Substitutions in a minibinder against an Atopobiaceae ferritin

The binder covers a surface of Atopobiaceae ferritin formed by two helical stretches and a neighbouring loop, where leucine, methionine and tyrosine side chains lie among charged groups. All structures and changes in binding described here are computed, with none measured in the lab.

Target sequence: MTMAEKAEEVYDLLNRQINEELYSAYLYLTFADYYDERGLKGYANWYMVQVQEELAHAKILRRFLLDHDYSVKMFAIAEPDLEFDSDLAPLKAGLAHEKYITDCINKCYSAAAGIADWRTVKLLDWYIQEQGEEETNASDLIKDYELFGTSPQGLYALDQSYLNRTFVAPTMAM

Starting binder, 81 residues: RYEKYENLIREEIKKMSGLKKRFLEVLAEEFFIDLNKEGVSKKQSVQDLEFYADILKKFLENISKRLIELFEEAIEEVKNS

Folding the sequences together gives this model.
Amino acid sequence: MTMAEKAEEVYDLLNRQINEELYSAYLYLTFADYYDERGLKGYANWYMVQVQEELAHAKILRRFLLDHDYSVKMFAIAEPDLEFDSDLAPLKAGLAHEKYITDCINKCYSAAAGIADWRTVKLLDWYIQEQGEEETNASDLIKDYELFGTSPQGLYALDQSYLNRTFVAPTMAM
Amino acid sequence: RYEKYENLIREEIKKMSGLKKRFLEVLAEEFFIDLNKEGVSKKQSVQDLEFYADILKKFLENISKRLIELFEEAIEEVKNS
């Protein structure tokens, strides 16, 4: 098997990862809408920023594949169907989802490294670091809610603080 | 500069409802930001627009041929500018 043929199998995984990142954007939109309906505009803002982050992650993967002569295929994006019975529930679903995405990224990484596709490994090094931050942020949302968010005053304070988050487009050497 | 496409697209989106409309609104607004972005090459601009258009075409197949046509027309206008 040529290096080009081996790289194409890895690129198929990255192409599938685009769809995973797009689903993440769609999922986080449903969290934002849940909190907006609840009147928790800070939490809604937090997840609208996450929507933009996930779209950027998908865009970076697509650009990488196009720059390496891969014909990107766009798969259908599944519609999220989660229902939430508490203000804590979307936070927990978010952490679980980020752990799922980390597992997906780890599989892409292992496949690239296993065939010495070092340029794909370099791309994925950035994603590994991003997932560490995503899981920490998701875990901290849960910890802060459990510590402070179970009283109306604490929840209000947390919510107000989350209004400060803004989207910053990622900068990445490719 | 591309305000006519933005207006036409927003009017078509108003005809939709539910979660699909919400996600479409998010994607369309990102497309509009890139459509009006300055200081980028034509090649990069078209690539950025095609990212959203490819998602939208898959998302809108069997839902709205008119919306797909509007996004494609906007991209063609950029190519010809």

The binder meets this surface with its second and third helices. Each variant is made from, and compared with, the parent sequence, meaning the best design up to that point.

Phe59Arg, in the third helix, likely makes the binder looser than the parent sequence. The phenylalanine rests against target Tyr26, whereas the arginine makes only a backbone-to-backbone hydrogen bond with target Ile77. In this pose, an aromatic contact seems to be given up with no side-chain interaction in return.

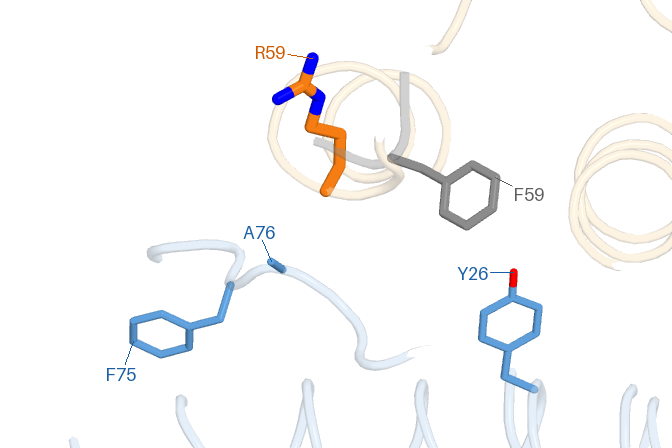
Phe59Arg beside target Tyr26, Phe75 and Ala76, with the old side chain gray, the new one orange and target residues blue. Throughout, dashed lines are the polar contacts of just the one model drawn; the text follows the consensus of the predictions, so the two can differ.

Phe51Leu, in the same helix, is predicted to roughly preserve affinity. Leucine stays against target Lys59 and Arg62 but loses Ala58. Binder Lys43 and Gln47 gain polar contacts with target Asp67, which may offset the loss. The starting design remains the parent sequence.

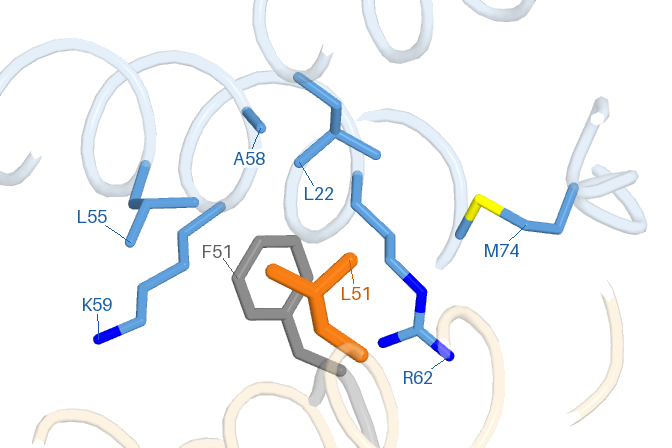
Phe51Leu with target Leu22, Ala58, Lys59 and Arg62.

When Phe59Arg is paired with Ser64Pro, predicted binding improves. Arg59 now lies along target Leu22, Met74, Phe75 and Ile77, hydrogen bonding to Asn19 and the Phe75 backbone in addition to the backbone bond with Ile77. Binder position 64, in a loop, has no persistent target contact as either residue. Since Phe59Arg alone fares worse, the proline matters here, perhaps by stiffening the loop so that the arginine can seat. Both substitutions enter the parent sequence.

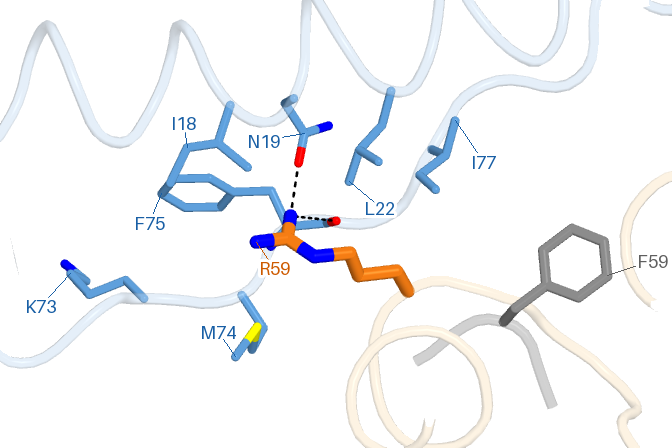
Phe59Arg with target Asn19, Leu22, Met74, Phe75 and Ile77.

Together, Asp48Arg and Leu60Glu leave predicted affinity about unchanged. In the third helix, the salt bridge from position 48 to target Arg63 gives way to two neighbouring positive charges, while loop position 60 remains marginal. Binder Glu30 replaces Asp34 as the salt-bridge partner of target Lys59, and such rearrangement may absorb the cost. Neither substitution is kept.

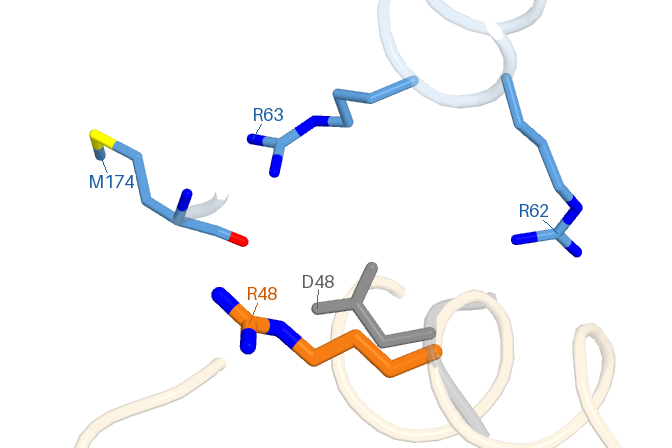
Asp48Arg near target Arg62 and Arg63.

For the Leu19Trp and Lys20Asn variant, in the second helix, the predicted strength of binding shrinks sharply. Leu19 fits among target Tyr26, Leu29, Thr30 and Glu79, but tryptophan retains only Tyr26, and position 20 loses its faint contact with that tyrosine. The bulky ring may fit poorly, though the two effects cannot be separated.

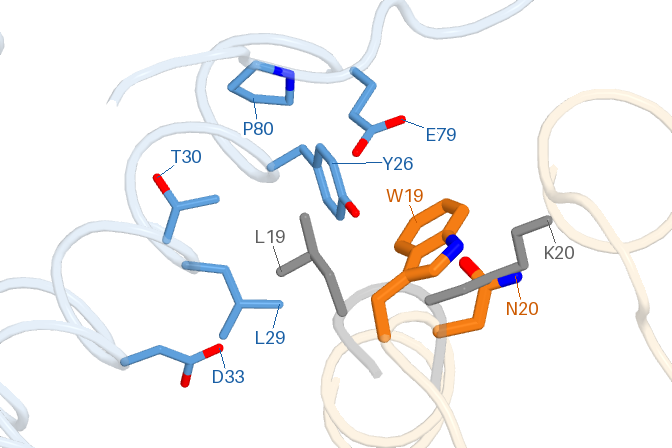
Leu19Trp and Lys20Asn with target Tyr26, Leu29, Thr30 and Glu79.

With the parent sequence as the baseline, Val26Thr plus Leu27Phe greatly lowers predicted affinity. In the second helix, Thr26 meets target Gln52 where valine skimmed Leu29, Met48, Val51 and Leu55, and Phe27 only grazes Leu55, against which leucine sat firmly. Either added polarity or added bulk could disturb this hydrophobic patch.

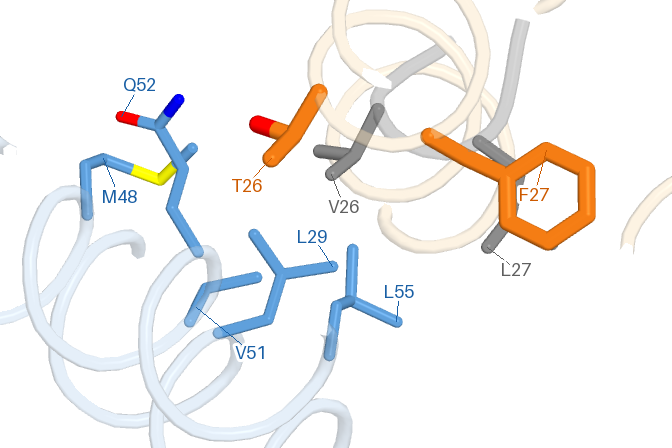
Val26Thr and Leu27Phe with target Leu29, Met48, Val51, Gln52 and Leu55.

Ile55Phe, in the third helix, likely makes a much looser binder. The ring keeps target Leu22 and additionally reaches Ile77, but binder Arg59 loses its hydrogen bonds to Asn19 and Ile77. The larger side chain plausibly crowds the site that the arginine occupies.

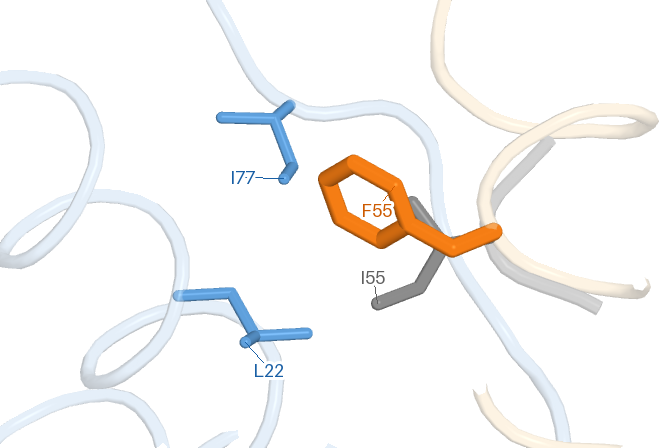
Ile55Phe with target Leu22 and Ile77.

Leu27Lys, compared with the parent sequence, is predicted to reduce affinity severely. The complex cannot be modelled reliably, so the lysine's contacts are unknown. A charge is probably a poor replacement for the leucine lying against target Leu55.

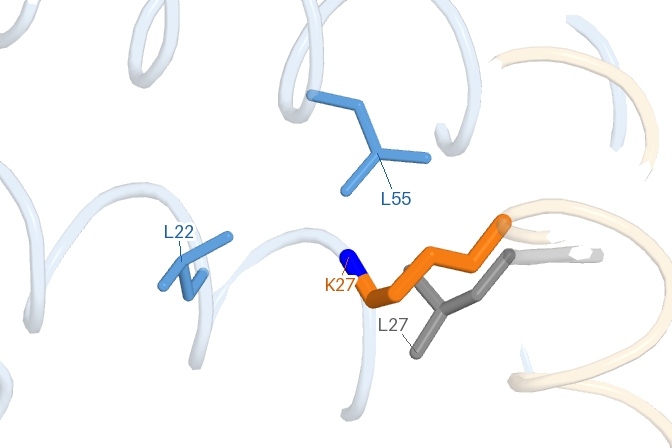
Leu27Lys with target Leu22 and Leu55.

Phe51Leu returns, now alongside Arg59 and Pro64, and predicted binding worsens greatly. In this parent sequence the ring spans target Leu22, Ala58, Lys59 and Arg62, and leucine holds only the last two. Binder Asp54 and Lys58 also leave target Met74, and Arg59 loses Asn19. The substitution was tolerated earlier, so the ring seems to matter more in the arrangement that seats Arg59.

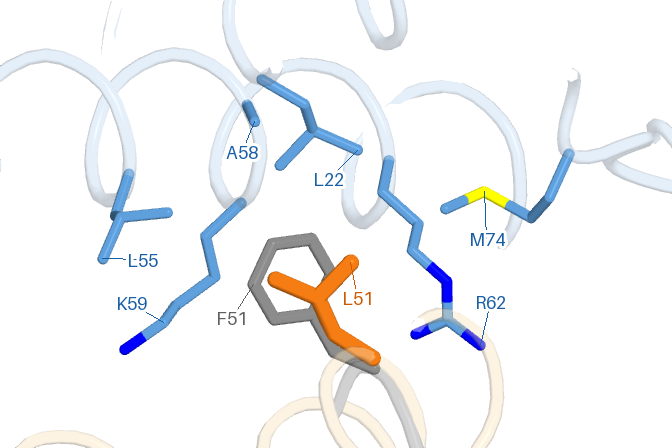
Phe51Leu with target Leu22, Ala58, Lys59, Arg62 and Met74.

Combining Leu27Glu with Glu30Gln in the second helix cuts predicted affinity steeply. Glu27 still contacts target Leu55, but brings a carboxylate to a nonpolar neighbour. Position 30 trades light contact with target Gln52 and Leu55 for light contact with Phe167. The result agrees with a preference for leucine at 27, although Glu30Gln may contribute.

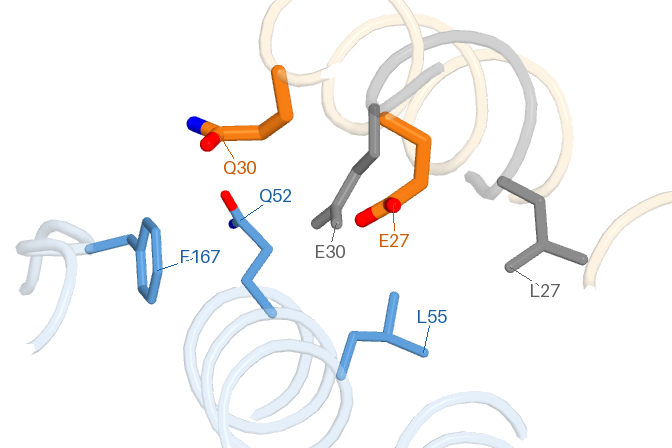
Leu27Glu and Glu30Gln with target Gln52, Leu55 and Phe167.

For the Lys58Ile variant, in the third helix, the expected strength of binding falls a long way. Both side chains contact target Met74, so the local contact does not explain it. Adjacent Arg59 loses target Asn19 and Leu22, suggesting that the branched residue shifts this end of the helix.

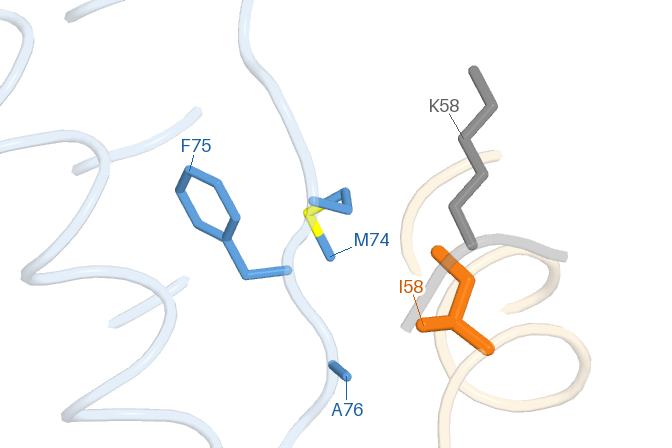
Lys58Ile with target Met74, Phe75 and Ala76.

Against the parent sequence, Asp54Lys with Leu60Ile markedly lowers predicted affinity. Lys54, in the third helix, keeps target Met74 but places a positive charge near Arg62, and Ile60 loses the leucine's slight contacts with Tyr26 and Ile77. Arg59 again loses target Asn19. Repulsion is a reasonable suspect, but neither substitution is tested alone.

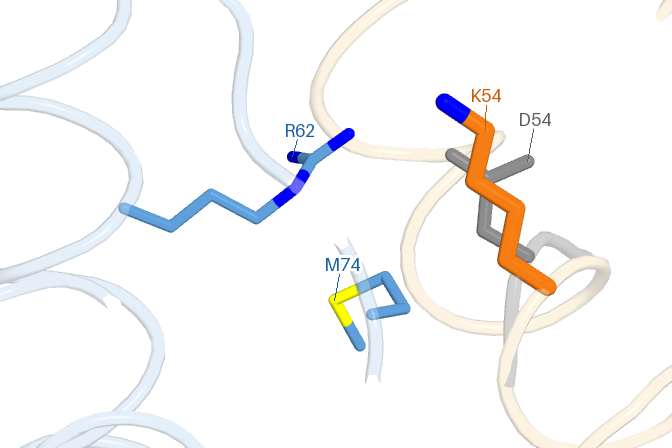
Asp54Lys with target Arg62 and Met74.

Arg1Gly, at the binder's N-terminus, likely makes a tighter binder. Neither residue has a lasting contact with the target, and the only change elsewhere is that binder Tyr52 loses packing against target Lys59, so the contacts do not explain the gain. Gly1 joins the parent sequence.

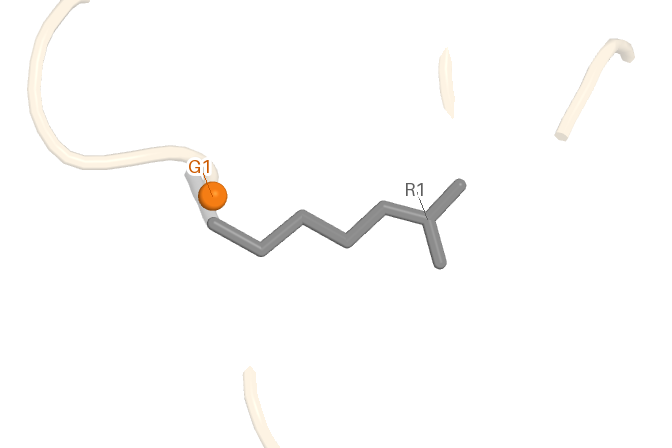
Arg1Gly, with no target residue close enough to be drawn.

Leu19Met with Val26Ala is predicted to reduce affinity substantially. Of the leucine's target partners, methionine keeps Leu29 and loses Tyr26, Thr30 and Glu79, while alanine gives up the valine's light hydrophobic contacts. Both substitutions thin the packing of the second helix, and either could be responsible.

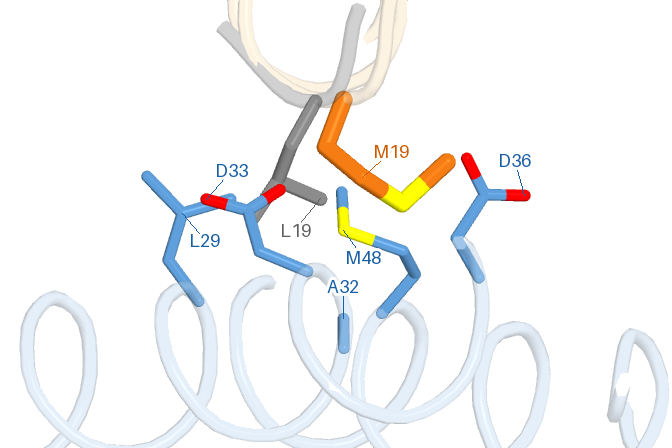
Leu19Met, with the old binder laid onto the new pose, near target Leu29, Ala32, Asp33, Asp36 and Met48.

With Asp48Phe, computed binding worsens considerably. The salt bridge to target Arg63 becomes a glancing contact, and binder Arg59 loses Asn19 and Leu22. The earlier variant carrying Arg48 also lacked that bridge yet held level, so the trouble may be a rigid, nonpolar ring in a charged setting more than the missing bridge.

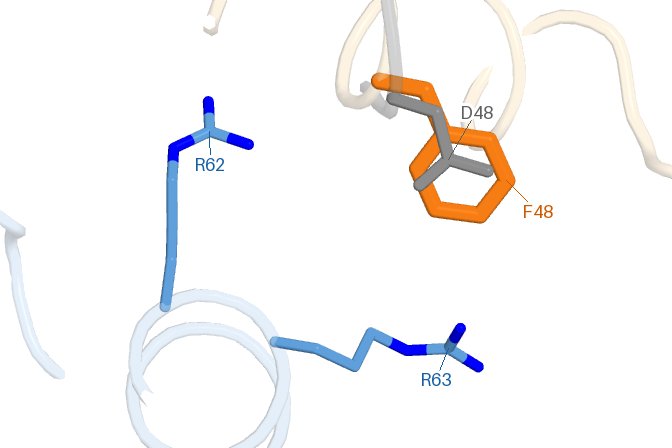
Asp48Phe with target Arg62 and Arg63.

The best design overall carries Arg1Gly, Phe59Arg and Ser64Pro. It is predicted to bind far better than the starting design, and its interface is modelled with confidence.

Final sequence: GYEKYENLIREEIKKMSGLKKRFLEVLAEEFFIDLNKEGVSKKQSVQDLEFYADILKKRLENIPKRLIELFEEAIEEVKNS

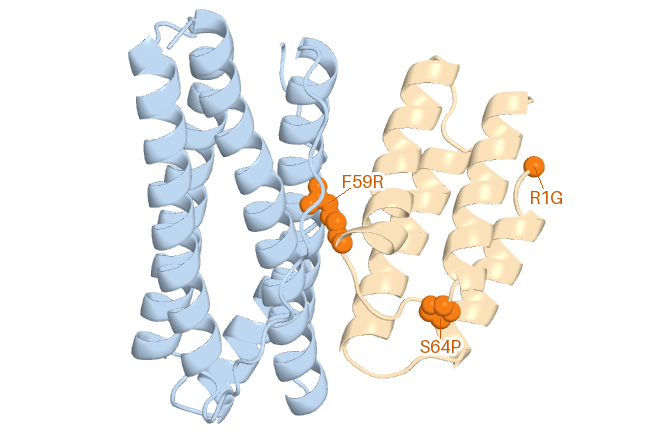
The final complex, with the target pale blue, the binder pale orange and side chains that differ from the start as orange spheres.

On the binder's second helix, the predictions favor leucine at 19 against target Tyr26, Leu29 and Thr30, and leucine at 27 against Leu55, with charge at 27 best avoided. Val26 is worth retaining, although it and Leu19 were changed only in pairs. Binder Phe23, against target Tyr26 and Leu29, and Arg22, bridging to Asp33, also carry the modelled interface but were never varied.

On the third helix, the predictions favor an aromatic ring at 51, a compact hydrophobic residue at 55 against target Leu22, and lysine over isoleucine at 58. Near target Arg62 and Arg63, they favor keeping Asp48 and Asp54, avoiding phenylalanine at 48 and, less certainly, lysine at 54. They favor arginine at 59 when Pro64 accompanies it, and glycine at 1 for reasons that remain unclear. Most of the large predicted losses coincide with Arg59 losing its hydrogen bond to target Asn19, even after distant substitutions, so that bond is worth checking in any new variant.